Designing a minibinder against a mycobacterial DUF4189 protein

The target was a DUF4189 domain-containing protein from Mycobacteriaceae. The surface covered by the binder consisted of strands and loops bearing aromatic and aliphatic side chains, with helical segments and several charged residues alongside. The binder was a helical protein of 76 residues. All structures and binding outcomes described here came from computation, and none was measured.

Target sequence: MSIKRLATQVAGGMGMAAAMAAFTVVPAHAEDTWVAIYYSRTSTVGNTAYGYANNVPTREAAEAAANDKCVYNGGTECKMAAVRKNGCAALAVLWSSNGRWHGGTGATIEEAEQDALAQNNGGSIFIEKCST

Starting binder: SEKGMTENQKKALEMIKMMRKMIKELERQPEPDYKKIHVLKQLLEVIEDRLLKRGKVDEDLMKEVFEFMMEIKEEQ

This is the structural model for those sequences.
Amino acid sequence: MSIKRLATQVAGGMGMAAAMAAFTVVPAHAEDTWVAIYYSRTSTVGNTAYGYANNVPTREAAEAAANDKCVYNGGTECKMAAVRKNGCAALAVLWSSNGRWHGGTGATIEEAEQDALAQNNGGSIFIEKCST
Amino acid sequence: SEKGMTENQKKALEMIKMMRKMIKELERQPEPDYKKIHVLKQLLEVIEDRLLKRGKVDEDLMKEVFEFMMEIKEEQ
Repeated sequence: MSIKRLATQVAGGMGMAAAMAAFTVVPAHAEDTWVAIYYSRTSTVGNTAYGYANNVPTREAAEAAANDKCVYNGGTECKMAAVRKNGCAALAVLWSSNGRWHGGTGATIEEAEQDALAQNNGGSIFIEKCST
Repeated sequence: SEKGMTENQKKALEMIKMMRKMIKELERQPEPDYKKIHVLKQLLEVIEDRLLKRGKVDEDLMKEVFEFMMEIKEEQ
């Protein structure tokens, strides 16, 4: 049995995925933590930008933080590559002729990487992050 | 070899050294080009992470990064 709590509840949270206080054996539902990856695809690597956030309590917070970092890093067309509750996100890029990219998710890093590569029909993993 | 590093790993480590040097050079300019610095820092982070987590770095990515660095040097 594992007990989890929502790490980012303002009243009781630590602001990150840090689990607090064990309590009764009530079957735990995850205190949700989120990972998001945003990516800006341009024609050259010199204009590549990304942002991520992980171990945050809400989807909206993860998306906003990841997008903000992507924009801060110079992204002009930042788009969501992946978002996942209680799991992992990855971004696949085919660097050769067209720079095609796609995100992926899964419960584990391996699953997220395989999902990204499958949805992108190849390439290699550029970044991966997990929410724990 | 007895070191146990692949040619890809050796290339990635050399790329990391070159990127760190270029970032320092760019940061010391009177009017630093922060866009290029941010891109290089992001790409450096990625290359380091791929090497650490997977022991290899996509060769096409490293080729693109090298070409970008050469363009930066030509602008200097």

The binder's second helix ran across the target from Tyr72, past Tyr50 and Phe126, to Glu113 and Glu128. The following loop and third helix covered target Ser124, Trp95, Val45 and Gly46. Each mutant was made from the best binder so far, called the template, and compared with it.

1. With aspartate 58 to threonine and glutamate 64 to isoleucine, the binder was predicted to perform far worse than the template. In the loop, binder Asp58 had hydrogen-bonded to target Ser124 and rested on target Trp95, while binder Glu64 in the third helix lay against target Val45. The mutant could not be placed reliably on the target, and this pair alone did not show which mutation was responsible.

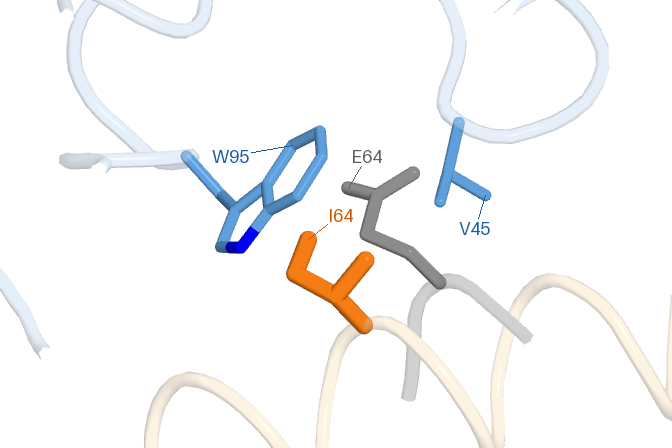
Glutamate 64 to isoleucine near target Val45 and Trp95, with the old side chain gray, the new one orange and target residues blue. Here and below, any dashes link polar atoms that lie close in one sampled model; the text counts only contacts that most of the models share.

2. When introduced into the second helix, arginine 50 to phenylalanine greatly impaired predicted binding. Binder Arg50 had touched target Ile125 and formed a salt bridge with target Glu128. The phenyl ring reached both residues but could not pair with the charge. A bulky nonpolar group was probably a poor neighbour for that carboxylate.

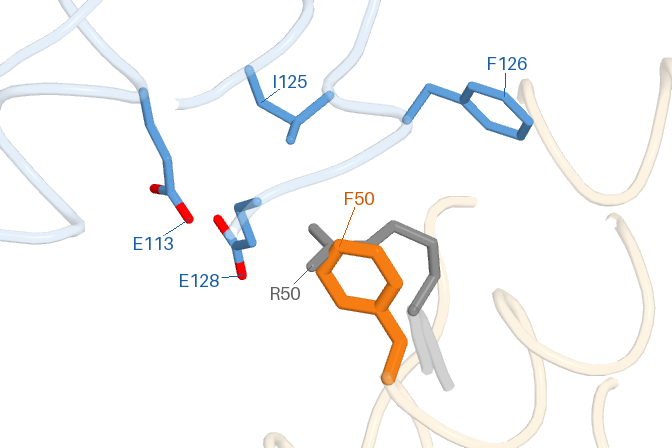
Arginine 50 to phenylalanine, with target Glu113, Ile125, Phe126 and Glu128.

3. Glutamine 42 to serine was computed to be a probable impairment. From the second helix, binder Gln42 had contacted target Tyr50 and Asn73 and hydrogen-bonded to the backbone of that tyrosine. Serine kept both contacts but lost the hydrogen bond, presumably because its hydroxyl could not reach as far as the glutamine amide.

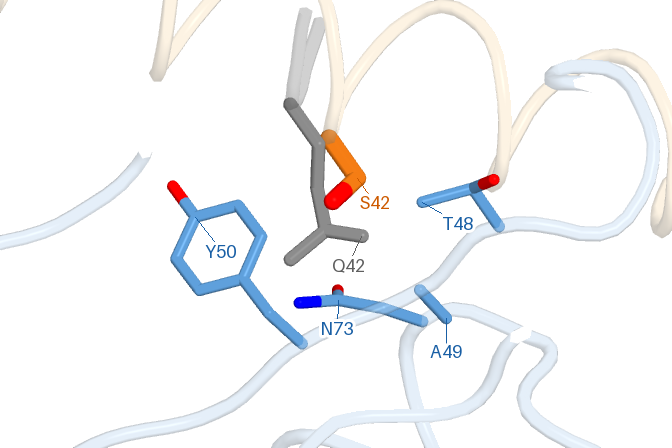
Glutamine 42 to serine, with target Thr48, Ala49, Tyr50 and Asn73.

4. Glutamine 42 to valine gave a binder expected to be far looser than the template. No dependable arrangement of the complex emerged. A valine side chain cannot make the hydrogen bond to the backbone of target Tyr50, and its branching close to the main chain may also have suited the helix poorly.

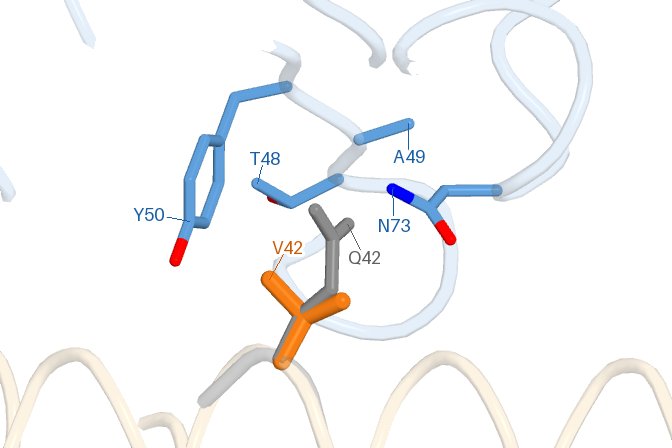
Glutamine 42 to valine, laid onto the template's pose beside target Tyr50 and Asn73.

5. Modelling aspartate 60 to proline suggested much poorer binding. Binder Asp60 had rested against target Trp95 near the start of the third helix, and the mutant had no convincing placement. Proline restricts the backbone and might have disturbed the junction of loop and helix, although there were no contacts to confirm this.

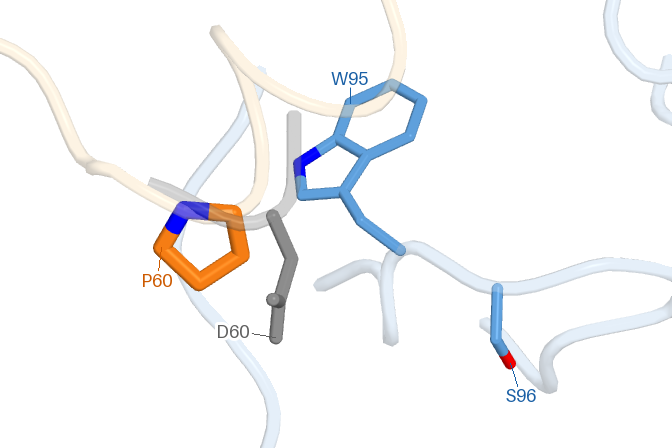
Aspartate 60 to proline, with target Trp95 and Ser96.

6. The mutant combining arginine 50 to methionine with arginine 54 to histidine, set against the template, was a weaker predicted binder. Binder Met50 only grazed target Ile125 and Phe126 and had no salt bridge to target Glu128. At the end of the second helix, binder His54 hydrogen-bonded to target Glu128, replacing the arginine's salt bridge to target Glu113. Binder Lys35, Asp58 and Leu61 also lost contacts. Removing two positive charges beside an acidic patch was a plausible cause, but the mutations' shares could not be separated.

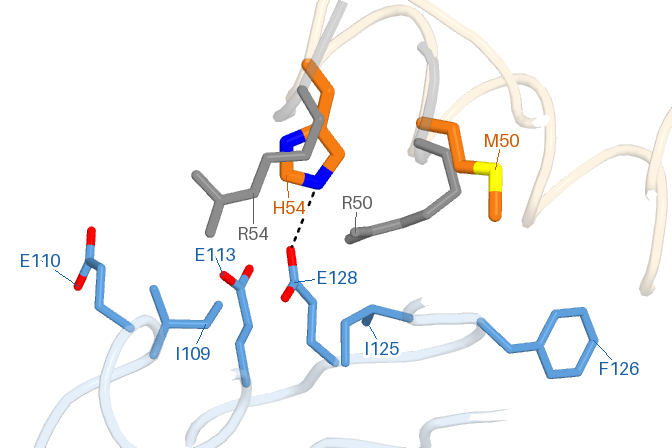
Arginine 50 to methionine and arginine 54 to histidine, with target Glu113, Ile125, Phe126 and Glu128.

7. Against the target, the glutamine 42 to histidine form was predicted to perform far worse than the template. Its position on the target was uncertain. Histidine can form hydrogen bonds, but its rigid ring may have been unable to meet the backbone of target Tyr50 as the flexible glutamine had. Polarity alone appeared insufficient here.

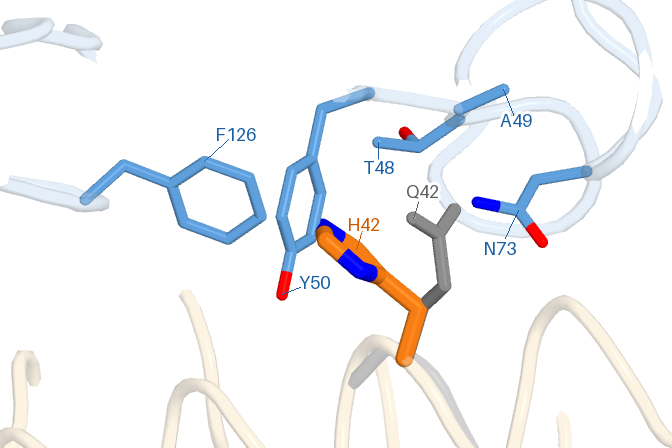
Glutamine 42 to histidine, laid onto the template's pose near target Tyr50, Asn73 and Phe126.

8. Introducing glutamate 64 to aspartate severely impaired modelled binding. The shorter side chain left target Val45 to lie against target Leu94 and Trp95, with hydrogen bonds to target Trp95 and Ser96. The whole binder shifted and gained some contacts, but its Lys35, His38 and Gln42 lost, respectively, a hydrogen bond to target Asn47, packing against target Tyr72 and the bond to the target Tyr50 backbone. The new interactions apparently did not repay these losses along the second helix.

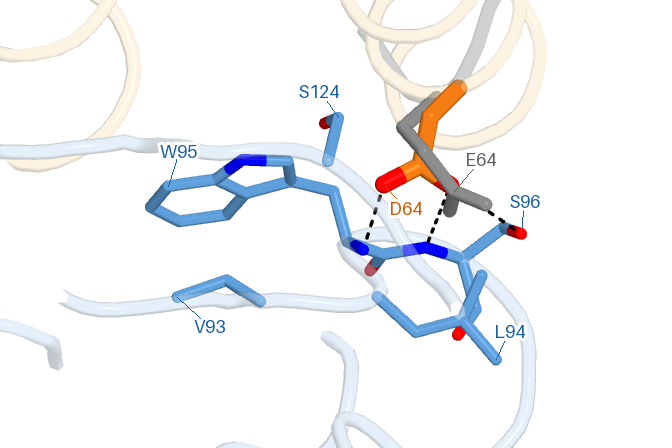
Glutamate 64 to aspartate near target Leu94, Trp95 and Ser96, with the old binder laid onto the new pose.

9. Aspartate 58 to serine with valine 65 to phenylalanine was computed to be a large impairment. Binder Val65, in the third helix, had only brushed target Val45, and the mutant yielded no trustworthy complex. The larger ring may have crowded that spot, or serine may have failed to replace the aspartate's hold on target Ser124.

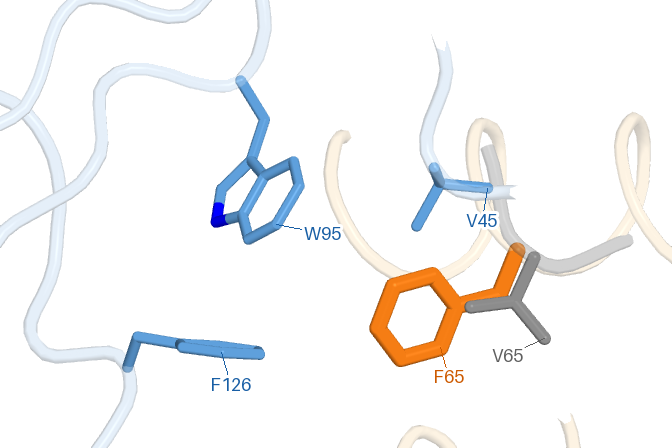
Valine 65 to phenylalanine, laid onto the template's pose near target Val45, Trp95 and Phe126.

10. Valine 39 to threonine gave a binder expected to be tighter, and it became the template. Both side chains lay against target Gly46 from the second helix, and elsewhere binder Arg50 gained packing against target Glu128. Threonine keeps valine's shape while exchanging a methyl for a hydroxyl, which may have suited the exposed backbone of a glycine-containing loop. No new hydrogen bond appeared, however, so the contacts explained little of the gain.

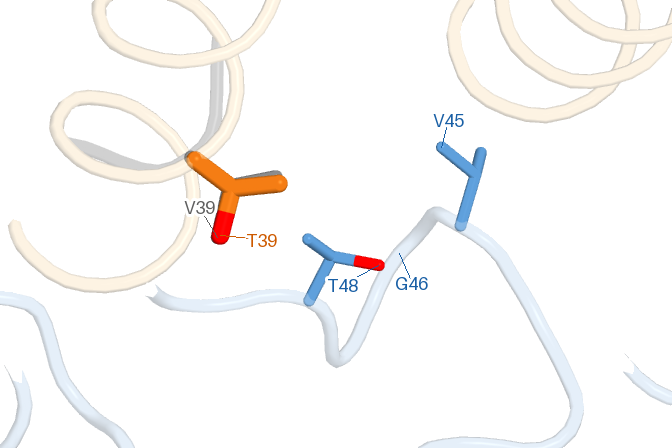
Valine 39 to threonine, with target Val45, Gly46 and Thr48.

11. Modelling arginine 54 to leucine suggested far poorer binding. In the new template, binder Arg54 formed salt bridges with both target Glu113 and Glu128. Leucine made no lasting contact with the target, and seemed to lack both the reach and the charge for this acidic patch.

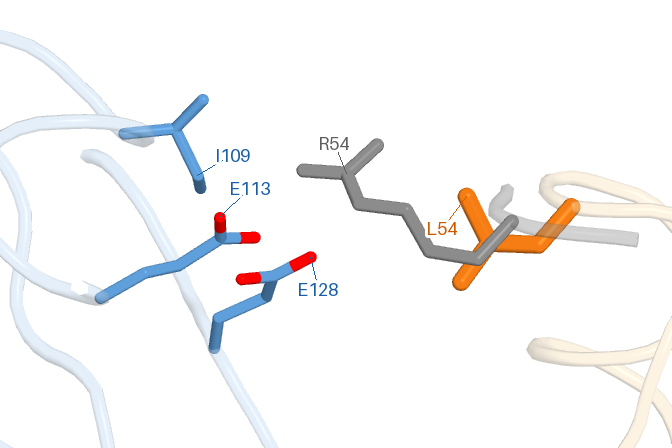
Arginine 54 to leucine, with target Ile109, Glu113 and Glu128.

12. The arginine 50 to glutamine mutant, set against the template, was predicted to be a roughly equivalent binder and was not kept. Binder Gln50 gave up the salt bridge to target Glu128 and hydrogen-bonded to the backbone of target Ile125. Binder Arg54 also bonded to that backbone while losing its bridge to target Glu113. Packing was gained between binder Glu64 and target Trp95 and lost between binder Asp58 and target Ser124. Charge at position 50 thus seemed replaceable by hydrogen bonding, which phenylalanine and methionine had not supplied.

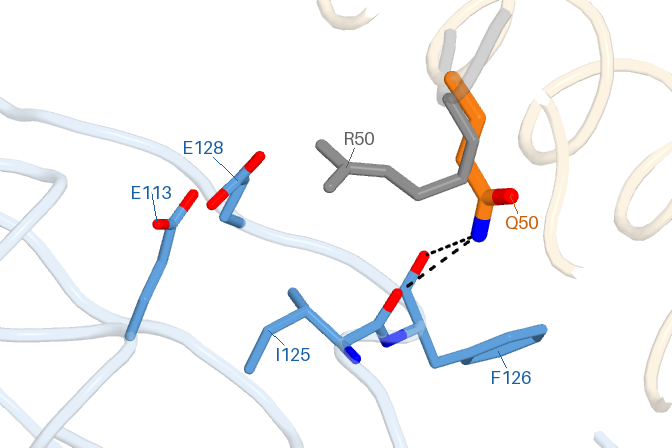
Arginine 50 to glutamine, with target Glu113, Ile125, Phe126 and Glu128.

13. The phenylalanine 68 to tryptophan form was predicted to perform better than the template and was carried forward, with binder Thr39 retained. From the third helix, both rings covered target Val45 and Gly46. Binder Leu43 also picked up contact with target Thr48, as did binder Asp58 with target Trp95. The broader indole probably covered the loop more fully and may have helped seat the neighbouring parts of the binder.

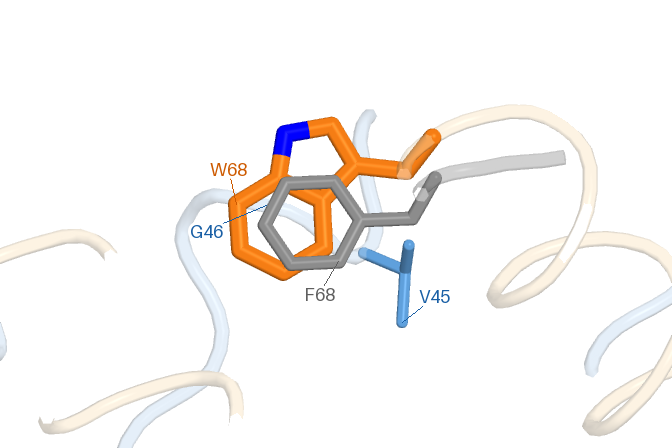
Phenylalanine 68 to tryptophan, with target Val45 and Gly46.

14. When introduced together, glutamine 42 to leucine and leucine 43 to histidine greatly impaired predicted binding. Binder Leu42 still touched target Tyr50 and Asn73 and hydrogen-bonded to the tyrosine through its own backbone, but the glutamine's bond was gone. Binder His43 stayed among target Val45, Thr48 and Phe126 and bonded to the valine's backbone. Binder Asp49 and Arg50 gained salt bridges, while binder Asp58 lost packing against target Trp95 and Ser124. Losing the amide, placing a polar ring in a largely nonpolar site, or both may have outweighed the added bonds.

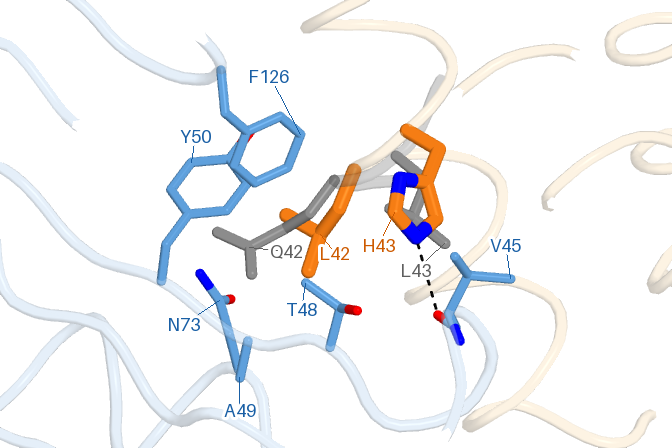
Glutamine 42 to leucine and leucine 43 to histidine, with target Val45, Thr48, Tyr50, Asn73 and Phe126.

15. Leucine 43 to methionine with leucine 61 to glycine came out of the calculation as a severe impairment. Both binder leucines had touched target Phe126, with Leu61 also reaching target Trp95 from the third helix. No reliable binding mode was found. Glycine removes a hydrophobic side chain and tends to loosen helices, making it a likely cause, though methionine could not be cleared.

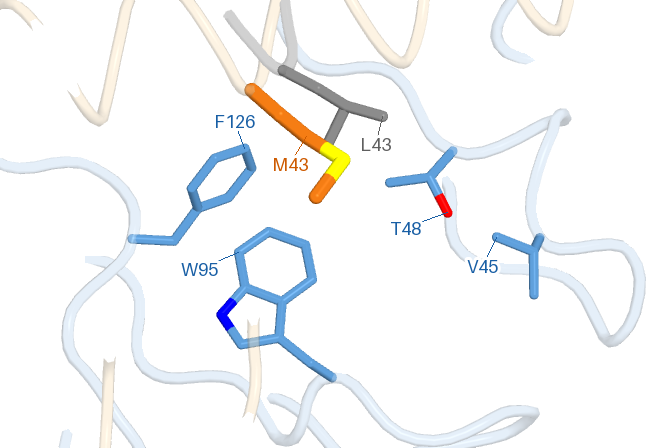
Leucine 43 to methionine, with target Val45, Thr48, Trp95 and Phe126.

16. Aspartate 58 to threonine, this time alone, gave a binder expected to be much looser than the template. Again the complex could not be modelled with confidence. The carboxylate probably secured the binder's loop beside target Ser124 and Trp95 in a way that a hydroxyl could not. This fitted both earlier double mutants at this position, without showing that their other mutations were harmless.

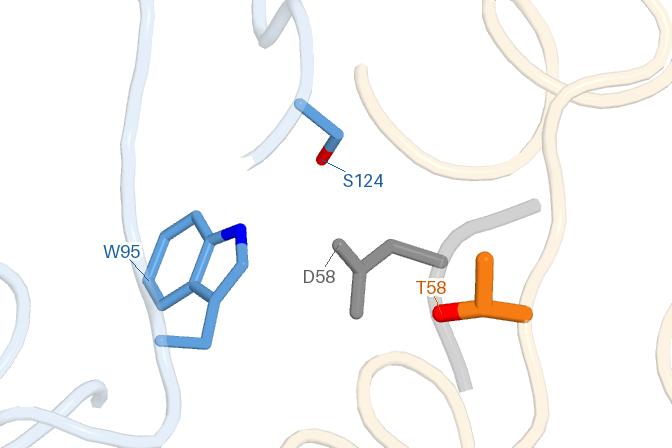
Aspartate 58 to threonine, laid onto the template's pose beside target Trp95 and Ser124.

17. Modelling lysine 3 to glutamate with histidine 38 to lysine suggested better binding, and both mutations entered the template. Binder residue 3, in a loop near the amino terminus, had no persistent target contact in either form. In the second helix, binder Lys38 did what histidine had done in the template, hydrogen-bonding to the backbone of target Tyr72 and lying against target Tyr72 and Asn73. Binder Leu43 lost its contact with target Thr48. These contacts did not explain the gain, and neither mutation could be credited alone.

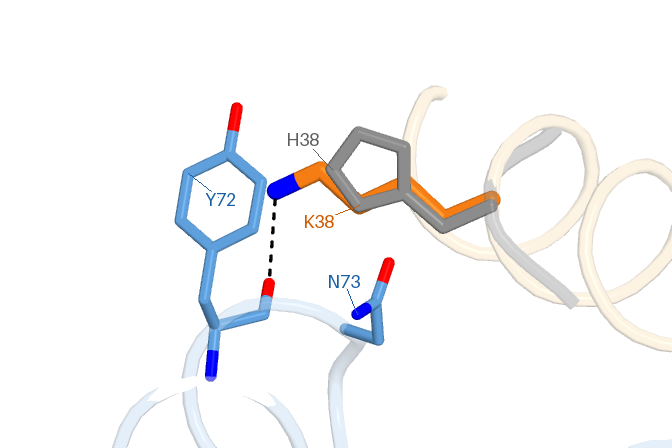
Histidine 38 to lysine, with target Tyr72 and Asn73.

18. The mutant carrying leucine 61 to arginine and glutamate 64 to glycine was a far weaker predicted binder than the template. Binder Arg61 bonded to the backbone of target Ile125 and Phe126 and paired with target Glu128. Binder Gly64 scarcely reached target Trp95, whereas the glutamate had contacted target Val45 and formed a salt bridge with target Arg41. The binder shifted and made some new contacts, but its Leu43 left target Val45 and its Arg50 lost packing against target Ile125 and Glu128. The new polar bonds apparently could not make up for the original fit.

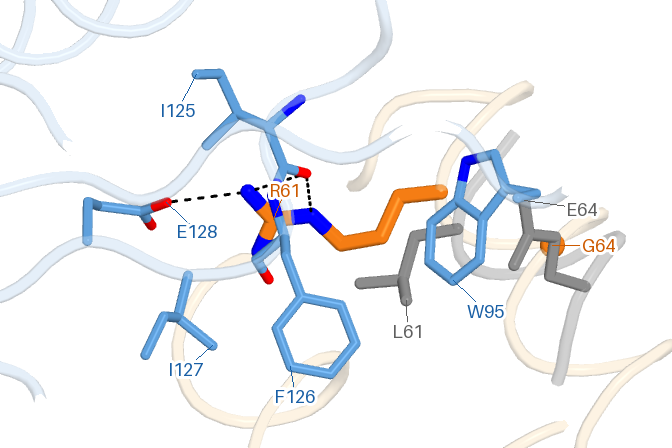
Leucine 61 to arginine and glutamate 64 to glycine near target Trp95, Ile125, Phe126 and Glu128, with the old binder laid onto the new pose.

The best design overall was mutant 17, which carried valine 39 to threonine, phenylalanine 68 to tryptophan, lysine 3 to glutamate and histidine 38 to lysine. It was predicted to bind far better than the starting binder, and its interface was modelled with confidence.

Final binder: SEEGMTENQKKALEMIKMMRKMIKELERQPEPDYKKIKTLKQLLEVIEDRLLKRGKVDEDLMKEVFEWMMEIKEEQ

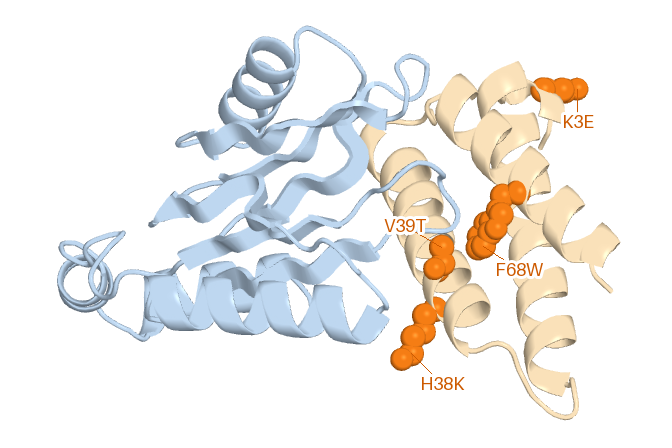
The whole final complex, with the target pale blue, the binder pale orange and side chains that differ from the start as orange spheres.

For this target, the predictions favored a nonpolar centre flanked by well-placed polar groups. Binder Leu43, Val46 and Leu61 gathered around target Phe126 and extended to target Val45, Tyr50 and Trp95, although none was mutated alone. The target loop at Val45 and Gly46 was best served by threonine at binder position 39 and the large ring of tryptophan at 68. Lysine at binder position 38, beside target Tyr72, was favored in combination with glutamate at 3.

Among the binder's polar positions, the predictions favored glutamine at 42 for the backbone of target Tyr50, aspartate at 58 for target Ser124, and glutamate at 64 for target Val45 and Arg41. They also favored arginine at 54 for target Glu113 and Glu128, supported by a long polar side chain, arginine or glutamine, at 50. They disfavored nonpolar replacements facing that acidic patch, proline at 60, a shorter acid at 64, and every replacement tried at 42 and 58. Extra hydrogen bonds or salt bridges brought no predicted benefit when they came with a shift of the whole binder.